The target is outer membrane porin L from Escherichia coli: MSGELDNNDTYEIGTYWNFKITDKFSYTFEPHYFMRVNDFNSSNGKDHHWEITNTFRYRINEHWLPYFELRWLDRNVEPYHREQNQIRIGTKYFF

The starting binder is a nanobody of 124 residues: QVQLQESGGGLVQAGDSLRLSCAASGRTFRIFAVGWFRQAPGKEREFVAGIESSDGSTHYADFVKGRFTISRDNVKNTVYLQMNSLKPEDTAVYYCAAESFGSGYFKPAEFEYWGQGTQVTVSS

Co-folded model of the target and the binder:
């Protein structure tokens, strides 16, 4: 678990838990929390959001590692609250 | 962005011990595994030892079984390689590497972040 301030005065705290379901299949639960620190232009430090990423990986062989990501975003930017779900499908190839 | 810094290398005699350190800094919250690799002149970089962040599982190449131990200090964000009973064949540049995707394998191609390396020289 770690925290980090980026260049837009946003503080990020994130961690992950990785579960090896089988020798080829794994799942990662990855919550991140973002908040603005000293943003005097819009939010007075009240803006925050959650980003929870769920990643599923299947190791086909030494070369191919397809993955599937489900991400939930819960954005609170005063006066609005927005939720969003995102899906990403991809693969890594290792030579 | 993850930065890795190795230390602890040097010149030693056969049979001696050394402890290498790998300090990680930057955005370290998504490091899934840290591995030690080595490269002797004219040879390809090869796996030595690795540790998985989630459960602390350790993995060793066959050639170092029983002589080297990998460990982690989560407070210092540092991974160690204790090398005992060193042989001249262990002479190489030792690299610390980290991977942040969750690939599960300890091959150089699967690691994204690399330190600059530390020289270990074992004289006979």
């Amino acid at each position: 678990m770690s925290g980090e301030l980026d260049n837009n005065d946003t503080y990020e705290i994130g961690t992950y838990w990785n579960f090896k379901i089988t020798d080829k299949f794994s799942y990662t639960f990855e919550p991140h929390y973002f908040m603005r620190v000293n943003d005097f232009n819009s939010s007075n430090g009240k803006d925050h959001h959650w980003e929870i990423t769920n990643t599923f990986r299947y190791r086909i062989n030494e070369h191919w590692l397809p993955y599937f990501e489900l991400r939930w975003l819960d954005r609170n930017v005063e006066p609005y609250h927005r939720e969003q779900n995102q899906i990403r499908i991809g693969t890594k190839y290792f030579f | 962005q993850v930065q890795l810094q190795e230390s602890g290398g040097g010149l030693v005699q056969a049979g001696d011990s050394l402890r290498l350190s790998c300090a990680a800094s930057g955005r370290t919250f998504r490091i899934f595994a840290v591995g030690w690799f080595r490269q002797a002149p004219g040879k390809e970089r090869e796996f030595v030892a690795g540790i998985e962040s989630s459960d602390g599982s350790t993995h060793y190449a066959d050639f170092v079984k029983g002589r080297f131990t990998i460990s982690r200090d989560n407070v210092k964000n540092t991974v160690y390689l204790q090398m005992n009973s060193l042989k001249p064949e262990d002479t190489a540049v030792y690299y610390c590497a980290a991977e942040s995707f969750g690939s599960g394998y300890f091959k150089p191609a699967e690691f994204e972040y690399w330190g600059q390396g530390t020289q270990v020289t074992v004289s006979s």

Numbering runs sequentially along each chain, without an antibody scheme. The site spans target strands and loops. The binder's CDR1 lies against target E12, Y16, N18, T28, E30 and H32, while CDR2 reaches target K20. CDR3 meets a target patch that mixes charged R57, R59, E62 and K92 with hydrophobic L65, Y67 and F94.

All structures and binding changes here come from a model's assessment of each variant's interface, and none is measured. Each round edits the running best, initially the starting binder.

## Round 1: F101V

Problem: Binder F101 rests against target R57, L65, Y67 and K92, with a backbone hydrogen bond to R57. What does F101V do?

Solution: It is predicted to be very harmful and is dropped. The model finds no reliable placement for the binder. Valine is probably too short to span the surface that the ring covers.

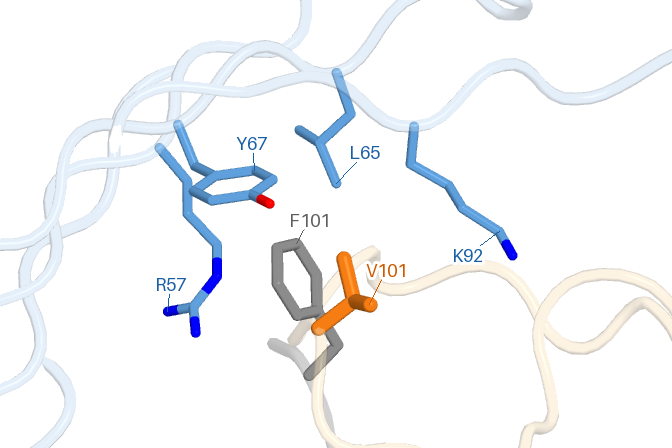
F101V beside target R57, L65, Y67 and K92, with the old side chain gray, the new one orange and target residues blue. These views use one predicted model apiece and draw its polar contacts as dashes; the text follows the consensus of the predictions, so the two can differ.

## Round 2: K107R and A109P

Problem: In CDR3, K107 forms a salt bridge with target E62, and A109 grazes target F94. How do K107R and A109P fare?

Solution: The pair is predicted to be helpful and joins the running best. Binder R107 hydrogen-bonds to the backbone of target E62, despite lying near positive R59, and binder P109 brushes target F94 and F95. Proline may steady the loop, but neither edit is tested alone.

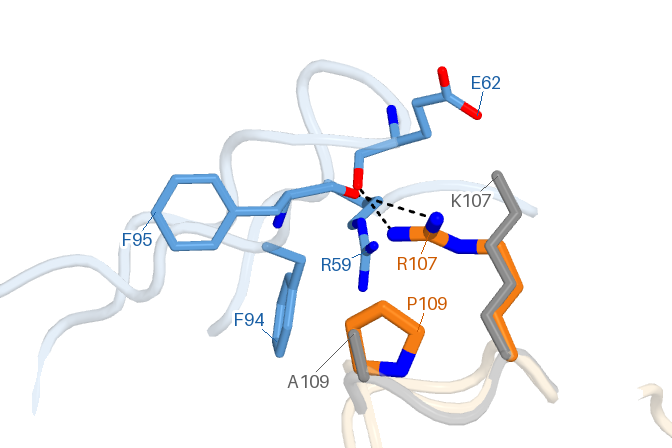
K107R and A109P near target R59, E62, F94 and F95.

## Round 3: F101W and S103K

Problem: Binder F101 covers the target patch around L65, and S103 makes a backbone hydrogen bond to target R59. What follows from F101W with S103K?

Solution: This is predicted to be severely harmful, so the running best stands. No dependable pose emerges. Tryptophan may fit poorly, or lysine may be repelled by target R57 and R59.

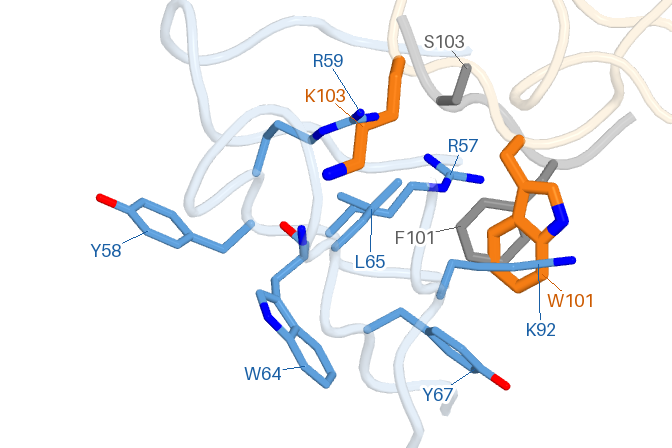
F101W and S103K laid onto the earlier pose, among target R57, R59, L65, Y67 and K92.

## Round 4: F32L and S103N

Problem: F32 in CDR1 lies on target Y16, N18 and T28, while binder S103 bonds to target R59. What about F32L with S103N?

Solution: Together they are predicted to be harmful and are set aside. Binder N103 keeps its bond and adds target L65 and F94, but L32 loses target T28, and binder I31 loses its backbone hydrogen bond to target Y16. A looser CDR1 may outweigh the gains.

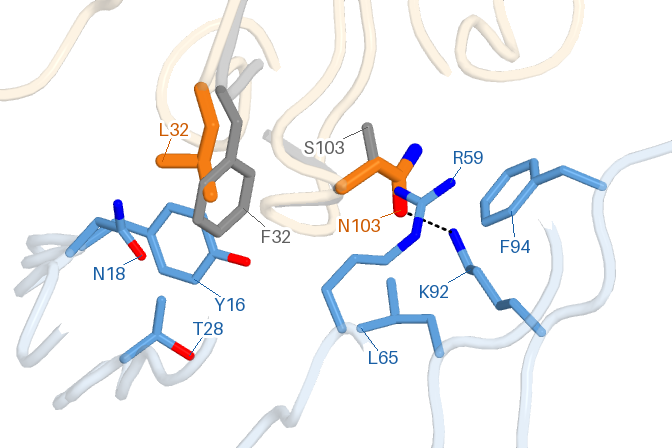
F32L and S103N with target Y16, N18, T28, R59, L65 and F94.

## Round 5: R27K, S53W and S103T

Problem: Binder R27 pairs with target E12, S53 in CDR2 skims target Y16, and S103 bonds to target R59. How do R27K, S53W and S103T change things?

Solution: Predicted to be helpful as a set, all three carry forward. K27 keeps the salt bridge, and W53 still only skims its partner. T103 keeps its bond and adds target L65 and F94, while binder R30 gives up packing on target E30 and gains a salt bridge to target E12. Threonine's methyl group plausibly suits the hydrophobic patch, though its contribution is not isolated.

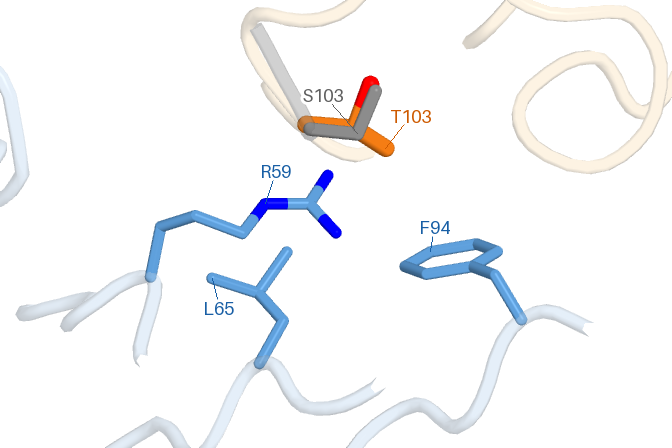
S103T beside target R59, L65 and F94.

## Round 6: F32W

Problem: Binder F32 sits against target Y16, N18 and T28. What does the larger ring of F32W do?

Solution: The edit is predicted to be harmful, and F32 stays. W32 keeps those partners and also reaches target R57, so the contacts do not explain the decline. The extra bulk may strain the fit.

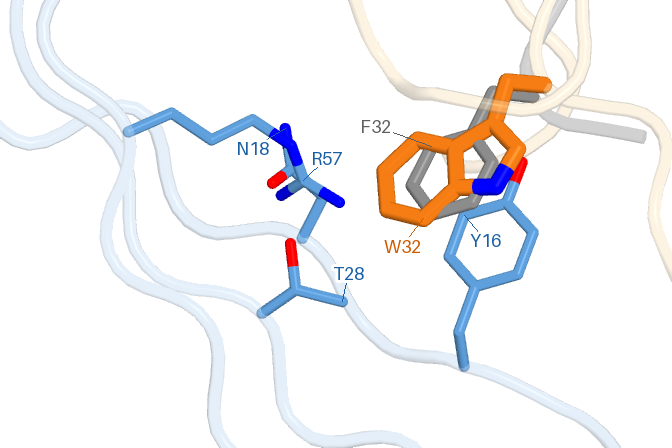
F32W among target Y16, N18, T28 and R57.

## Round 7: E52Q

Problem: E52 in CDR2 forms a salt bridge with target K20. What happens when E52Q removes the charge?

Solution: It is predicted to be harmless, with about the same result, and the running best retains E52. Q52 has no lasting target contact, which suggests that the bridge contributes little.

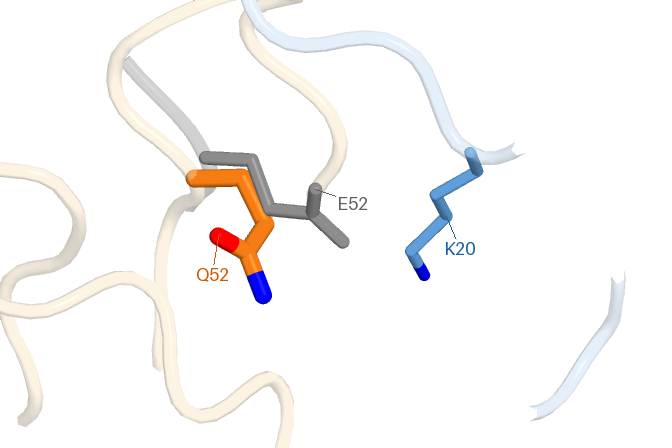
E52Q near target K20.

## Round 8: Y105R and E110N

Problem: In CDR3, Y105 leans on target R59 and E62, while E110 pairs with target R59 and touches F94. How do Y105R and E110N fare?

Solution: They are predicted to be very harmful and are discarded. The binder has no convincing pose. Removing an acid while adding a positive charge probably makes the loop a poor match for target R59.

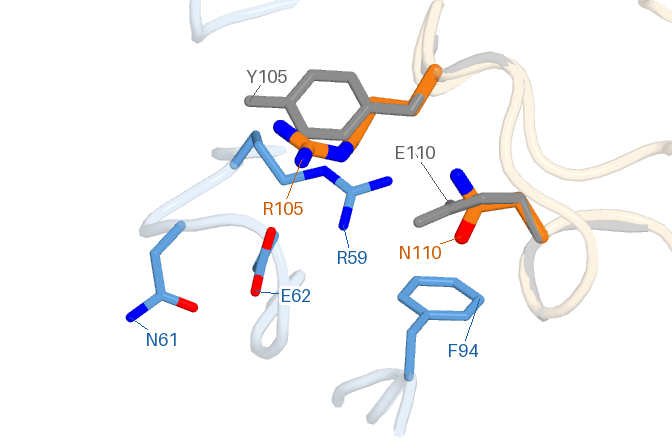
Y105R and E110N laid onto the earlier pose, near target R59, N61, E62 and F94.

## Round 9: G102S, Y105N and R107K

Problem: Binder G102 grazes target S26 and R57, Y105 rests on target R59 and E62, and R107 bonds to the target backbone at E62 and F95. What do G102S, Y105N and R107K do?

Solution: The set is predicted to be strongly harmful and is not kept. S102 gains a hydrogen bond to target R59, but binder T103 loses its own, and N105 and K107 make only glancing contact. Losing the tyrosine ring or glycine's flexibility may unseat CDR3.

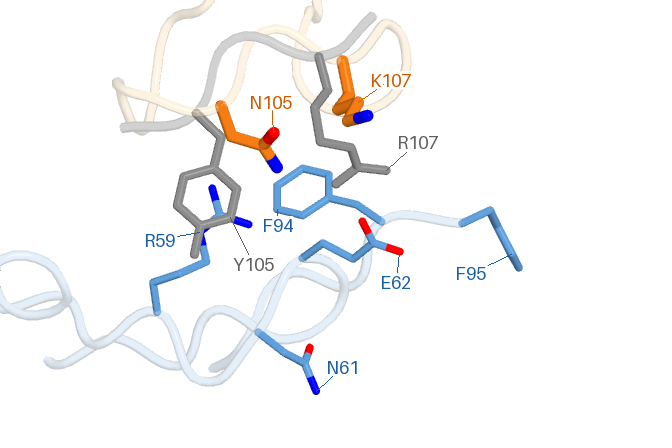
R107K and Y105N with target R59, N61, E62, F94 and F95.

## Round 10: P109S and E110R

Problem: Binder P109 and E110 both touch target F94, and E110 pairs with target R59. What comes of P109S with E110R?

Solution: The running best stays, as the pair is predicted to be very harmful. The model cannot place the binder confidently. Charge reversal likely turns attraction to target R59 into repulsion, and losing proline may add to the cost.

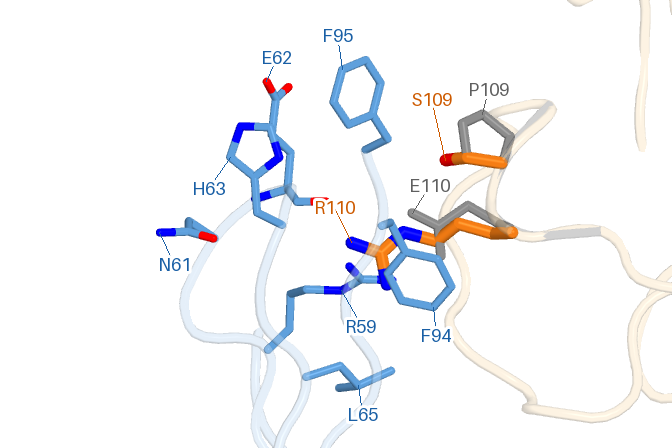
P109S and E110R laid onto the earlier pose, beside target R59, E62, F94 and F95.

## Round 11: R30I, W53S and E110W

Problem: Binder R30 and E110 form salt bridges with target E12 and R59 respectively, and binder W53 brushes target Y16. What about R30I, W53S and E110W?

Solution: This combination is predicted to be severely harmful and is dropped. No trustworthy pose remains, perhaps because CDR1 and CDR3 each lose a charge pair.

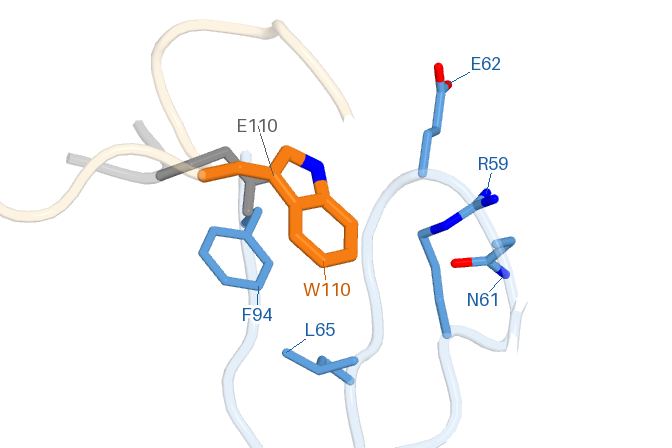
E110W near target R59, N61, E62, L65 and F94.

## Round 12: V34T

Problem: V34 in CDR1 makes no consistent contact with the target. What does V34T do?

Solution: It is predicted to be helpful and enters the running best. T34 has no steady contact either, but binder R30 now rests on target H32. The effect may be indirect, through the positioning of CDR1.

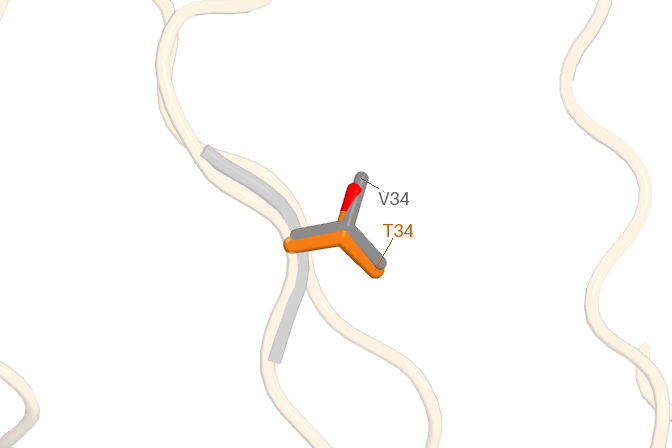
V34T, with no target residue close enough to be drawn.

## Round 13: K27R, F101W and T103S

Problem: Binder K27 now only grazes target E12, F101 covers target R57, L65, Y67 and K92, and T103 touches target L65 and F94. How do K27R, F101W and T103S fare?

Solution: Predicted to be very harmful, the set is rejected. R27 regains its salt bridge and S103 bonds to target R59, but both W101 and S103 lose target L65, and W101 no longer packs against target R57 or Y67. The polar gains probably cannot repay the lost packing.

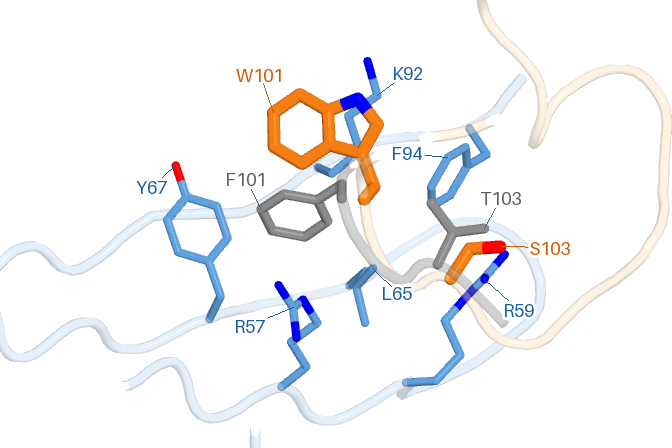
F101W and T103S among target R57, R59, L65, Y67, K92 and F94.

## Round 14: G26S, S54D and G102R

Problem: G26 in CDR1 has no steady partner, S54 in CDR2 touches target Y16, and G102 in CDR3 skims target R57. What follows from G26S, S54D and G102R?

Solution: The edits are predicted to be strongly harmful together, and none is kept. The binder's placement becomes uncertain. An arginine next to target R57 could bring crowding and repulsion, although the other edits may contribute.

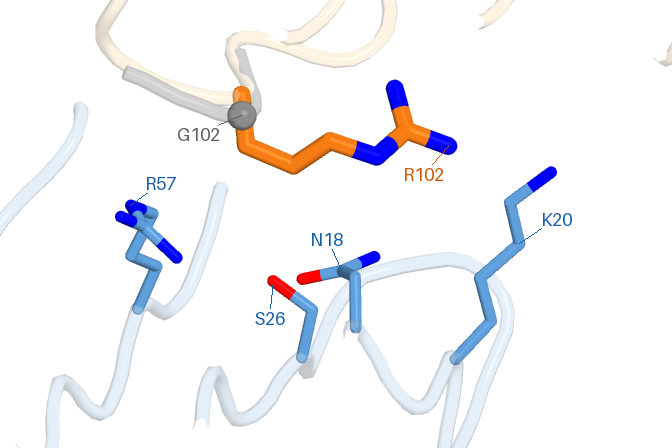
G102R beside target N18, K20, S26 and R57.

## Round 15: F32L and Y105L

Problem: Binder F32 lies on target Y16, N18 and T28, and Y105 on target R59 and E62. What happens with F32L and Y105L?

Solution: Both rings stay, because the swap is predicted to be very harmful. It yields no reliable pose. Leucine is hydrophobic but lacks the broad, flat face that these surfaces may need.

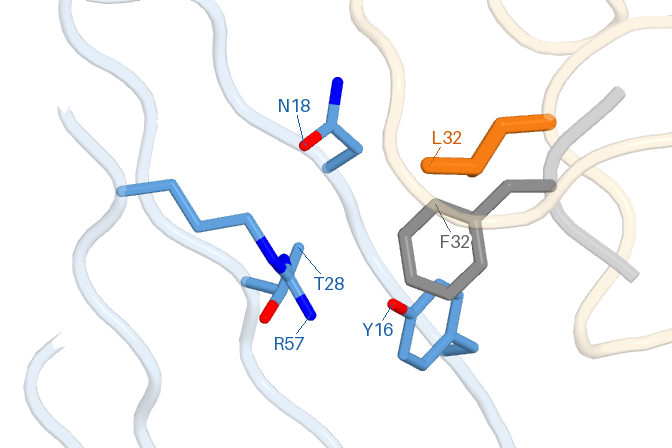
F32L with target Y16, N18, T28 and R57.

## Round 16: F29M and F32L

Problem: In CDR1, F29 covers target E12, G14 and H32, and F32 covers target Y16, N18 and T28. What do F29M and F32L do?

Solution: The pair is predicted to be severely harmful and is discarded. The model settles on no clear pose. A ring may fill the space above target G14 better than flexible methionine, but F32L could also account for the loss.

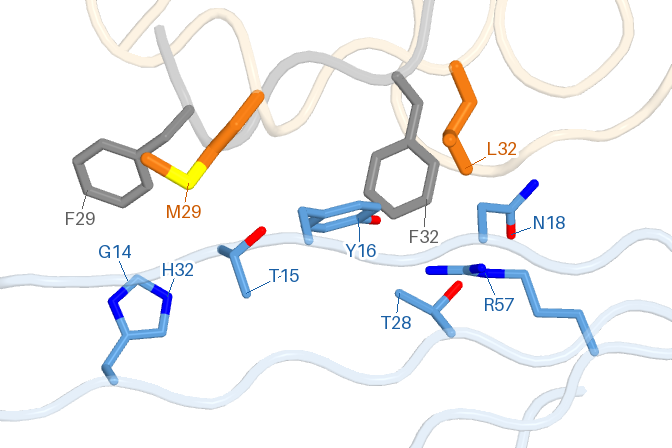
F29M and F32L near target G14, Y16, N18, T28 and H32.

## The overall best design

The best design carries R27K, V34T, S53W, S103T, K107R and A109P, and is predicted to bind far better than the start: QVQLQESGGGLVQAGDSLRLSCAASGKTFRIFATGWFRQAPGKEREFVAGIEWSDGSTHYADFVKGRFTISRDNVKNTVYLQMNSLKPEDTAVYYCAAESFGTGYFRPPEFEYWGQGTQVTVSS

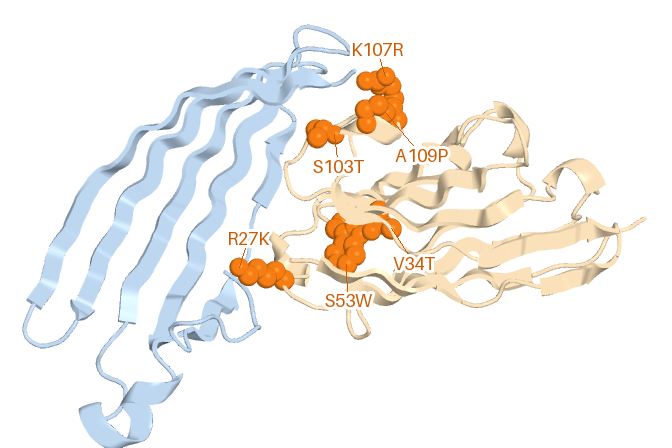
The final complex, with the target pale blue, the binder pale orange and side chains that differ from the start as orange spheres.

## What this target wants

The predictions favor aromatic side chains across CDR1 and CDR3. The clearest cases are binder F101, on the target patch around L65 and Y67, and binder F32, on target Y16, N18 and T28. Every smaller or larger replacement tried at either position comes in a poorer design. Binder F29 and Y105 also look worth keeping, though they change only alongside other edits.

Around these rings, combined edits point to an acid at binder 110 facing target R59, arginine at 30 facing target E12, and glycine at 102. The favored designs also have T103, R107 and P109 in CDR3, and T34 in CDR1 helps on its own. The charge on binder E52 appears dispensable. The predictions argue against resizing the central rings and against new positive charges at binder 102, 103, 105 or 110, close to target R57 and R59.